# Nanobody variants against a bacterial four helix bundle protein

Target, a bacterial four helix bundle protein: MKIQSHRDLNVWQESMDLVEKVYLIVKNFPKEELYGLTSQIKRSAISVPSNIAEGAGRKSNLEWMRFLYISLGSLSELETQLELGVRLKFMDDEVILFEQIKYIRNMLSRLIESLNRKND

Starting nanobody, numbered sequentially along the chain: EVQLVESGGGLVQPGGSLTLSCAASGSTSGIGQTAWYRQAPGKKRELVAGIFSNGYKFYADSVKGRFTISRDNAKNSVYLQMNSLRAEDTAVYYCAVLGPSSITPNHWGQGTLVTVSS

In silico complex, binder last:
Amino acid sequence: MKIQSHRDLNVWQESMDLVEKVYLIVKNFPKEELYGLTSQIKRSAISVPSNIAEGAGRKSNLEWMRFLYISLGSLSELETQLELGVRLKFMDDEVILFEQIKYIRNMLSRLIESLNRKND
Amino acid sequence: EVQLVESGGGLVQPGGSLTLSCAASGSTSGIGQTAWYRQAPGKKRELVAGIFSNGYKFYADSVKGRFTISRDNAKNSVYLQMNSLRAEDTAVYYCAVLGPSSITPNHWGQGTLVTVSS
Repeated sequence: MKIQSHRDLNVWQESMDLVEKVYLIVKNFPKEELYGLTSQIKRSAISVPSNIAEGAGRKSNLEWMRFLYISLGSLSELETQLELGVRLKFMDDEVILFEQIKYIRNMLSRLIESLNRKND
Repeated sequence: EVQLVESGGGLVQPGGSLTLSCAASGSTSGIGQTAWYRQAPGKKRELVAGIFSNGYKFYADSVKGRFTISRDNAKNSVYLQMNSLRAEDTAVYYCAVLGPSSITPNHWGQGTLVTVSS
């Protein structure tokens, strides 16, 4: 069986690190946001590695790609929510964090492109 | 413990070029990214460019198209090629490393001065 654990995927590992960074940043958000923006950011962040792991457990390239697209959507949602955090002055503009988001997007896009070529 | 040694700074005319080097030694296995920062007199230290462990590169808008970051894994070294230098690039340039889950650098080099002046 050549299926390997999602734990071996670089994109999953980087997405887990992103979740850790996001949790550190939102600790400083106003308490009024606990069930607002903070909750939404945490949910979007967790969704990224969760869907990568879900897809990696599938044997079909089409199924894998579906979950990777969900991860991309969640990543874009997270990016938007973090940008709101910056505009609302809840956090500083952390360039490294936003560059890590771009990095994960690049890895997801490359993997999807690779899987799509195999289907052609 | 990781140790970082920068080199390559100096005086250069506007429009000129310099290559900065950052050599890493010691316990390098926990490095998630390497980045160059700079600090001009009276200003905050700012990110210039960075490179993730897999080679993905990023740049501050102020240096895009002029600066190029690269890595030589055999030498445990990261380089910053600076072209089309301007007076506003004058600063002390620092090499820094971040762990995988860190949002701030864990270790800094000593810095190397770049002066762009006629």

However plausible, the structures and binding effects described here were predicted, not measured.

1. The first step paired G32H in the binder's CDR1 with N54F in CDR2. G32 had made no stable contact, while N54 had rested against target Y103 and hydrogen-bonded to it. In the model, the pair rendered the binder stickier toward the target, and the variant became the current lead. H32 hydrogen-bonded to target E14, F54 lay against target N10 and Y103, and binder Y56 gained a hydrogen bond to target E99. Both larger side chains may have helped by reaching more of the helical surface.

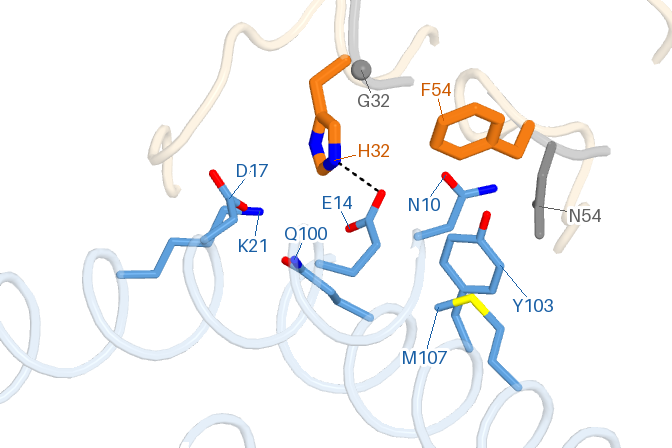
G32H and N54F near target N10, E14 and Y103, with old side chains gray, new ones orange and target residues blue. Each close-up shows one of several predicted models, with close polar atoms joined by dashes; only those that persist from model to model count as bonds in the text.

2. H32Y and F54Y revisited the same positions, where the histidine had bonded to target E14 and the phenylalanine had touched target N10 and Y103. The tyrosines seemed to leave predicted affinity lower, and were dropped. Y32 hydrogen-bonded to target E14 and Q100, while Y54 met target N10, Q13 and E14 but left Y103. The added hydrogen bonds may not have repaid the cost of stripping water from two hydroxyls.

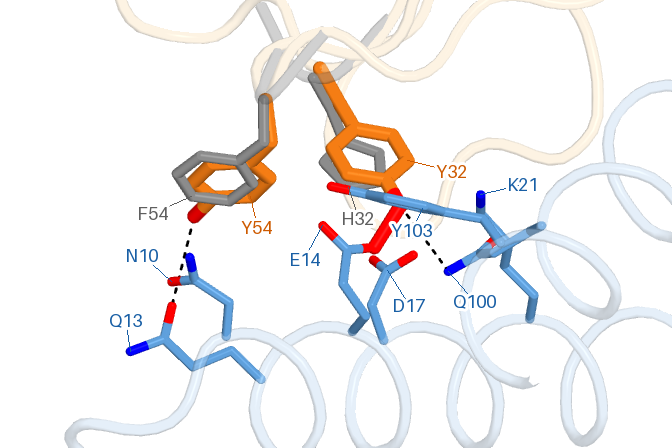
H32Y and F54Y with target N10, Q13, E14, Q100 and Y103.

3. F52H changed a CDR2 ring that had lain across target E99, Q100 and Y103. The binder bearing it was predicted to engage the target far less tightly than the current lead, and was set aside. No reliable pose emerged, but the smaller, more polar histidine was probably a poor substitute for a phenyl ring against the target's tyrosine and neighboring side-chain carbons.

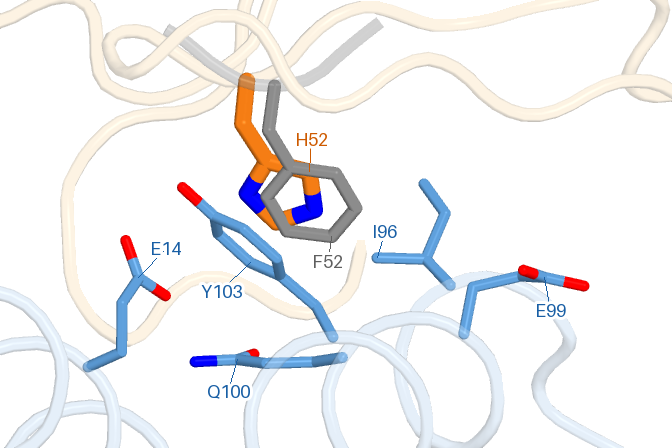
F52H with target E99, Q100 and Y103.

4. F52Q and F58K replaced two CDR2 rings, the first on target E99, Q100 and Y103, the second on target I96 and E99. As for this pair, the binder ended up binding far worse in the prediction, and neither mutation was kept. The complex could not be modelled with confidence. Given step 3, a polar residue at 52 may have been enough to cause the loss.

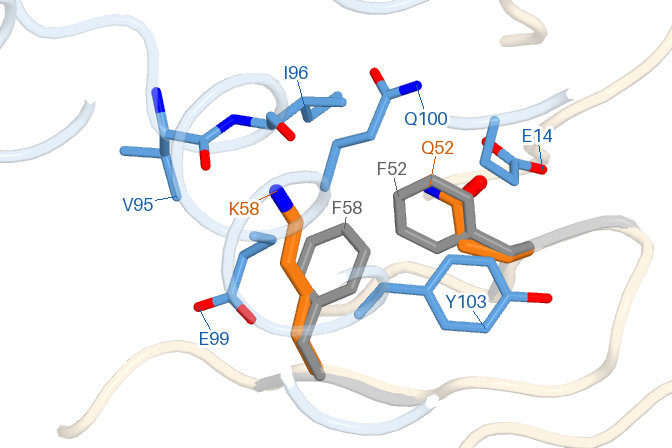
F52Q and F58K, overlaid on the earlier design's pose, with target I96, E99, Q100 and Y103.

5. Y56G removed a CDR2 side chain that had hydrogen-bonded to target E99 and leaned on target Y103. The mutation made the modelled binder stickier and was carried forward. The backbones of G56 and binder F54 now bonded to target E14, and binder Q33 bonded to target K21. F54 moved from target N10 and Y103 toward Q13, and binder H32 lost its bond to E14. Removing the bulky ring probably let the loop settle with its backbone against the target.

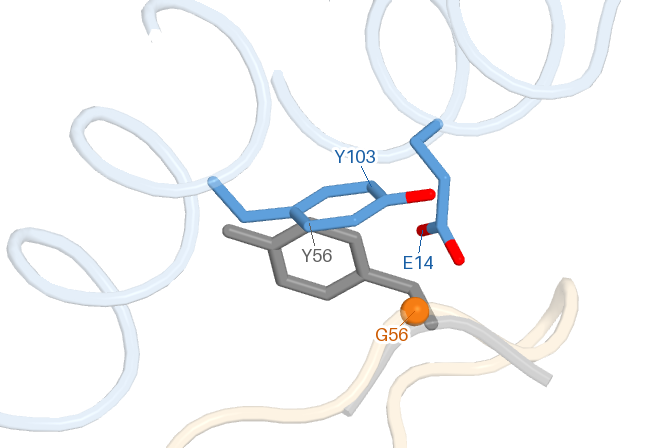
Y56G, with the earlier binder overlaid on the variant's pose, beside target E14 and Y103.

6. G56R and K57F altered adjacent CDR2 residues. The glycine backbone had bonded to target E14, and the lysine had only grazed target Y103. Together they appeared to leave computed affinity far lower, so the current lead stood. R56 formed a salt bridge with E14 but sat near the like charge of target K21, and F57 found no lasting partner. Binder Q33 lost its bond to K21, and binder F52 came away from target E99 and Q100. Crowding and repulsion from the arginine may have outweighed its salt bridge.

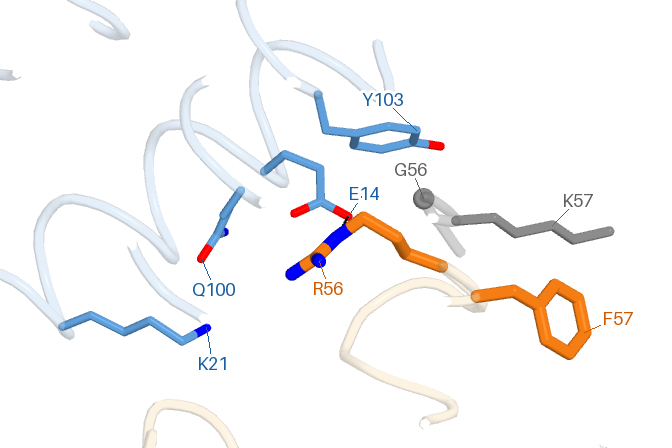
G56R and K57F with target E14, K21, Q100 and Y103.

7. This step combined Q33L in CDR1, K57T in CDR2 and S101G in CDR3. Q33 had hydrogen-bonded to target K21, K57 had brushed target Y103, and S101 had bonded to target D17 and E20. The binder bearing all three was predicted to engage more tightly than the current lead, and replaced it. L33 settled on target I96, T57 made no persistent contact, and G101 held D17 through its backbone. Binder H32 regained its bond to target E14 and touched D17, while the CDR2 backbone released E14. Pairing leucine with isoleucine was a plausible hydrophobic gain, though no single mutation could be credited.

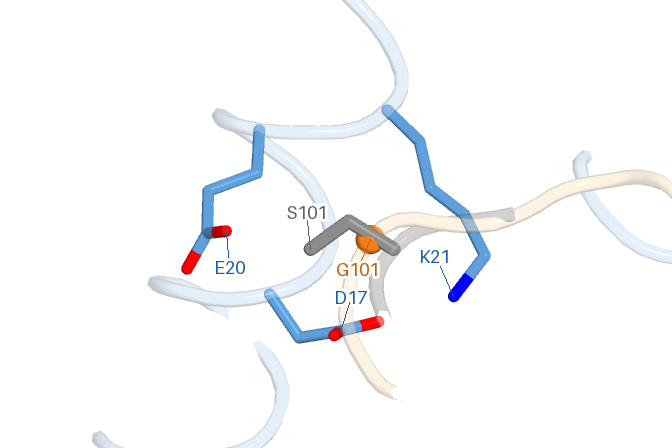
S101G with target D17, E20 and K21.

8. F54W enlarged a CDR2 ring that by then touched target N10, Q13, E14 and Y103, with a backbone bond to Y103. With tryptophan, the binder ended up with far worse predicted binding, and F54 stayed. W54 kept only the packing against E14 and Y103. Binder H32 also lost its bond to target K21, and binder G56 its bond to Y103, suggesting that the indole was too large and disturbed both loops.

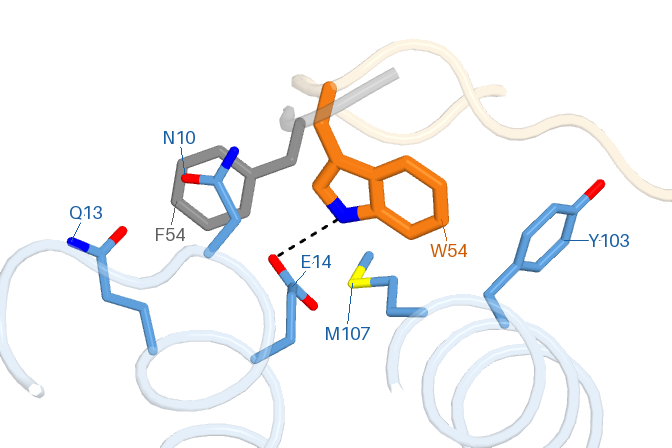
F54W with target N10, Q13, E14 and Y103.

9. G55Y added a ring at a CDR2 position that had scarcely reached target Y103. In the model it rendered the binder less sticky, and it was discarded. Y55 made the same marginal contact, so the contacts did not explain the loss. The turn may have needed a backbone shape that glycine adopts more easily.

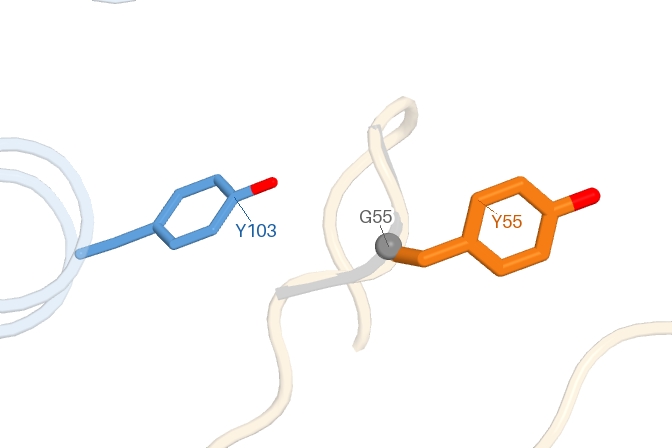
G55Y beside target Y103.

10. G101W replaced the CDR3 glycine whose backbone had bonded to target D17. It seemed to leave predicted affinity much lower, and glycine was retained. W101 kept that bond, lay against target D17 and E20 and hydrogen-bonded to E20, while binder H32 lost its packing on D17. Covering two acidic side chains with a large ring may have cost more in lost hydration than the new contacts returned.

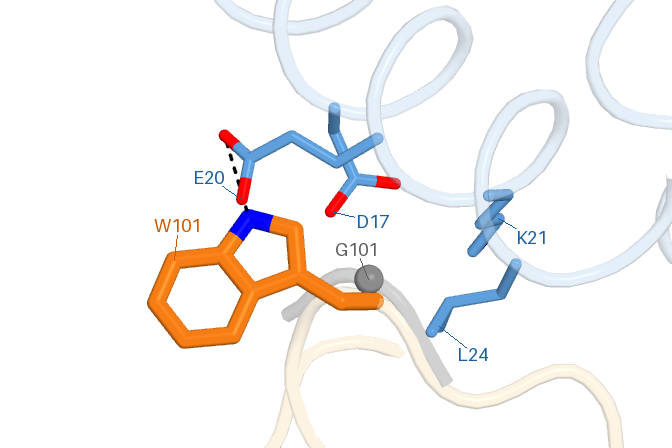
G101W with target D17, E20, K21 and L24.

11. F52H and F58Y in CDR2 came with G101E in CDR3. F52 had covered target E99, Q100 and Y103, F58 had touched E99, and G101 had bonded to target D17. This variant was expected to engage far less tightly than the current lead and was not pursued. It gave no trustworthy pose. F52H had already been damaging alone, and a glutamate near target D17 and E20 may have added repulsion.

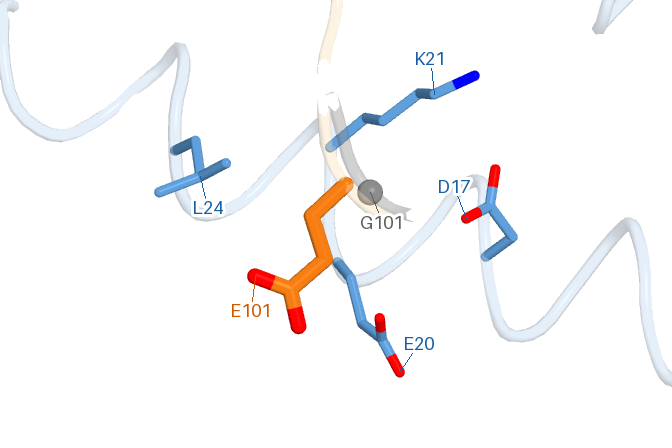
G101E with target D17, E20 and K21.

12. G56V in CDR2 was joined by G101Q and I103F in CDR3. The glycine backbones had bonded to target Y103 and D17 respectively, and binder I103 had nestled against target K21, I25 and E94. As for this trio, modelled binding ended up far worse, and the current lead was unchanged. The pose was too uncertain to read. All three mutations added bulk, so crowding was plausible, but it could not be traced to one site.

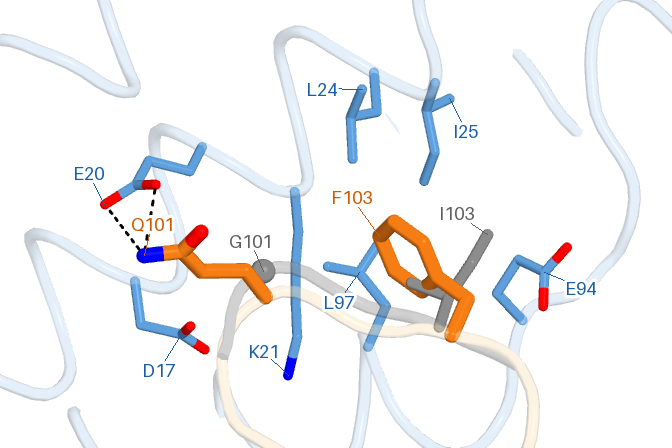
G101Q and I103F with target D17, E20, K21, I25 and E94.

13. H32W, F52Y and S102R changed one residue in each CDR. H32 had bonded to target E14 and K21, F52 had lain on target E99, Q100 and Y103, and S102 had skimmed K21. The set made the binder less sticky in the prediction and was dropped. W32 kept the E14 bond and touched target K21, I96 and Q100, while R102 remained peripheral. Y52 bonded to the backbone of E99 but packed only against Y103, which binder F54 no longer contacted. The larger rings may have shifted CDR2 out of register.

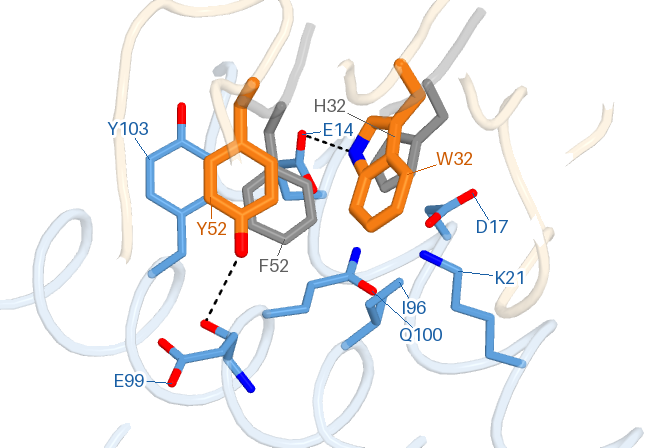
H32W and F52Y with target E14, K21, I96, E99, Q100 and Y103.

14. L33I in CDR1 accompanied S53V and G56A in CDR2. L33 had rested on target I96, S53 had hardly met target E14, and the G56 backbone had bonded to target Y103. The three appeared to leave computed affinity about where it was, and were not adopted. I33 drew back from I96 and A56 leaned on Y103, while binder H32 gained a bond to target D17 and binder F58 reached I96. Small gains and losses may have cancelled.

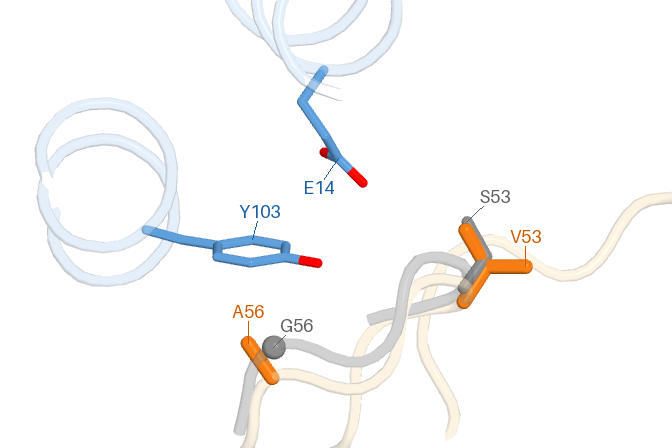
S53V and G56A with target E14 and Y103.

15. F54L exchanged the CDR2 ring on target N10, Q13, E14 and Y103 for a branched aliphatic side chain. The binder bearing it was predicted to engage about as tightly as the current lead, which kept F54. L54 still touched N10 and E14 and preserved the backbone bond to Y103. Moderate nonpolar bulk therefore seemed to matter more here than aromaticity.

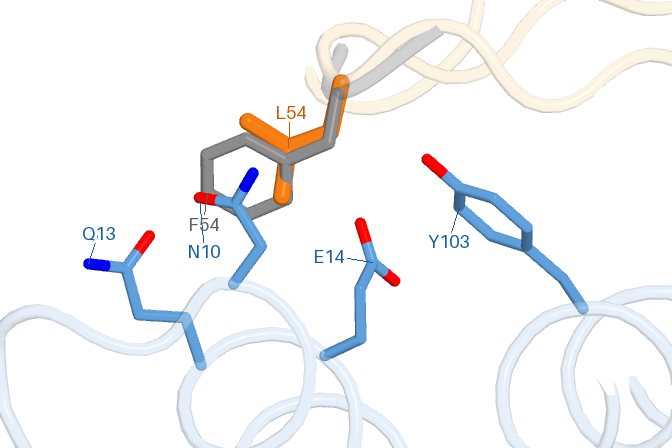
F54L with target N10, Q13, E14 and Y103.

16. S53K put a positive charge at a CDR2 position that had only grazed target E14. With this mutation the binder ended up binding better in the model, and it became the current lead. K53 had no consistent partner, while binder H32 gained a bond to target D17 and binder F54 lost its packing on target Y103. Direct contacts did not clearly explain the gain. Longer-range attraction to this acidic face, or a small shift in the loops, could have been responsible.

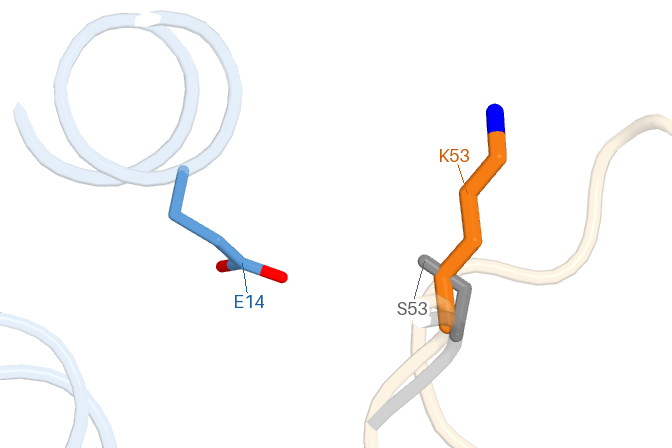
S53K beside target E14.

17. L98V shortened a CDR3 side chain that had sat against target I96. It rendered the modelled binder neither noticeably more nor less sticky, and leucine stayed. V98 only just reached I96, which suggested that this contact contributed little, perhaps because binder L33 and L47 also covered that residue.

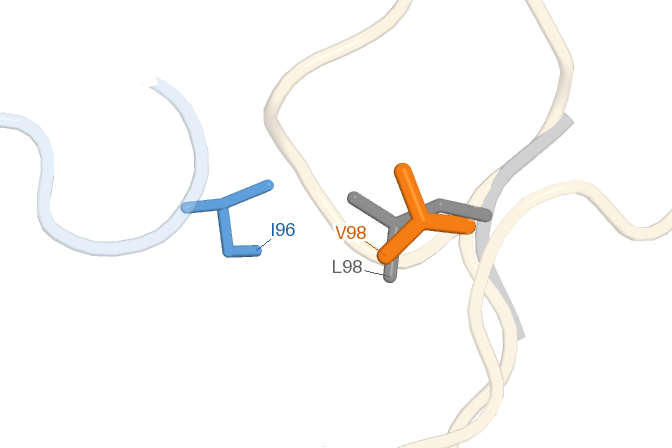
L98V beside target I96.

18. F58L replaced the CDR2 ring lying on target E99. It seemed to leave predicted affinity essentially unchanged and was not taken forward. L58 touched both target I96 and E99, while binder F52 lost contact with E99 and binder L98 with I96. The packing appeared to have been redistributed without net benefit.

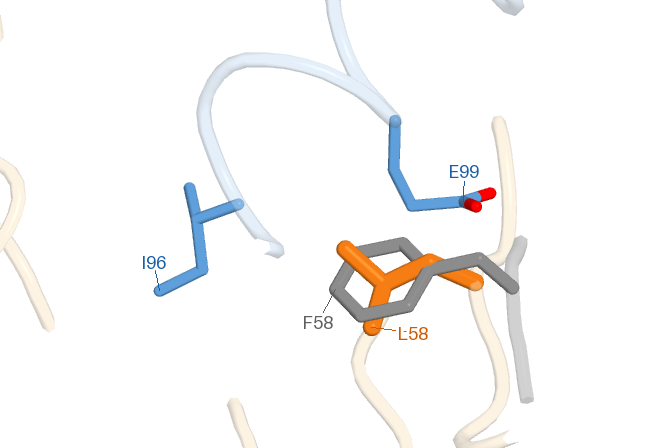
F58L with target I96 and E99.

19. P100H changed a CDR3 proline in glancing contact with target D17. The binder bearing it was computed to engage about as tightly as the current lead, so proline was retained. H100 remained just as peripheral, probably too little involved for its chemistry to matter.

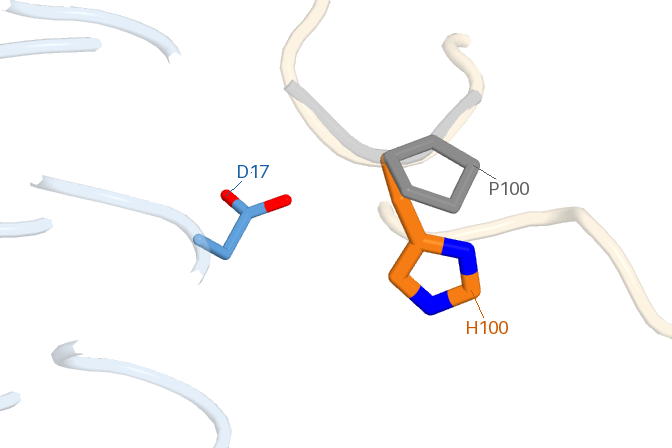
P100H beside target D17.

The best design overall came from step 16 and carried G32H, Q33L, S53K, N54F, Y56G, K57T and S101G. It was predicted to bind far better than the starting nanobody, with a confidently modelled interface.

Final sequence: EVQLVESGGGLVQPGGSLTLSCAASGSTSGIHLTAWYRQAPGKKRELVAGIFKFGGTFYADSVKGRFTISRDNAKNSVYLQMNSLRAEDTAVYYCAVLGPGSITPNHWGQGTLVTVSS

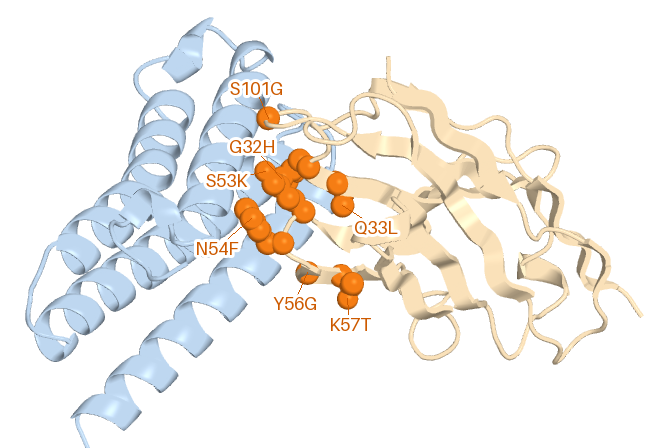
The whole final complex, with the target pale blue, the binder pale orange and side chains that differ from the start as orange spheres.

The predictions favored nonpolar side chains along the target helix running from V95 to Y103. Binder F52, on target E99, Q100 and Y103, looked central, since every variant that replaced it fared worse. Binder L33, framework L47 and L98 surrounded target I96, and binder F58 covered E99. Valine at 98 and leucine at 58 were each tolerated. Nearby, binder I103 met target K21, I25 and E94.

Against the polar stretch from target N10 to K21, the favored designs had histidine at binder 32, which finally bonded to target E14, D17 and K21. They had a medium-sized nonpolar residue at 54, phenylalanine or leucine, and gained from lysine at 53. Glycine was favored at binder 55, 56 and 101, the last two bonding through their backbones to target Y103 and D17, although alanine at 56 was tolerated in one combination.

The predictions argued against polar replacements at binder 52, tryptophan at 54 or 101, and bulky residues at 55 or 56. An extra hydrogen bond or salt bridge did not ensure better predicted binding when it came with added bulk and displaced existing contacts.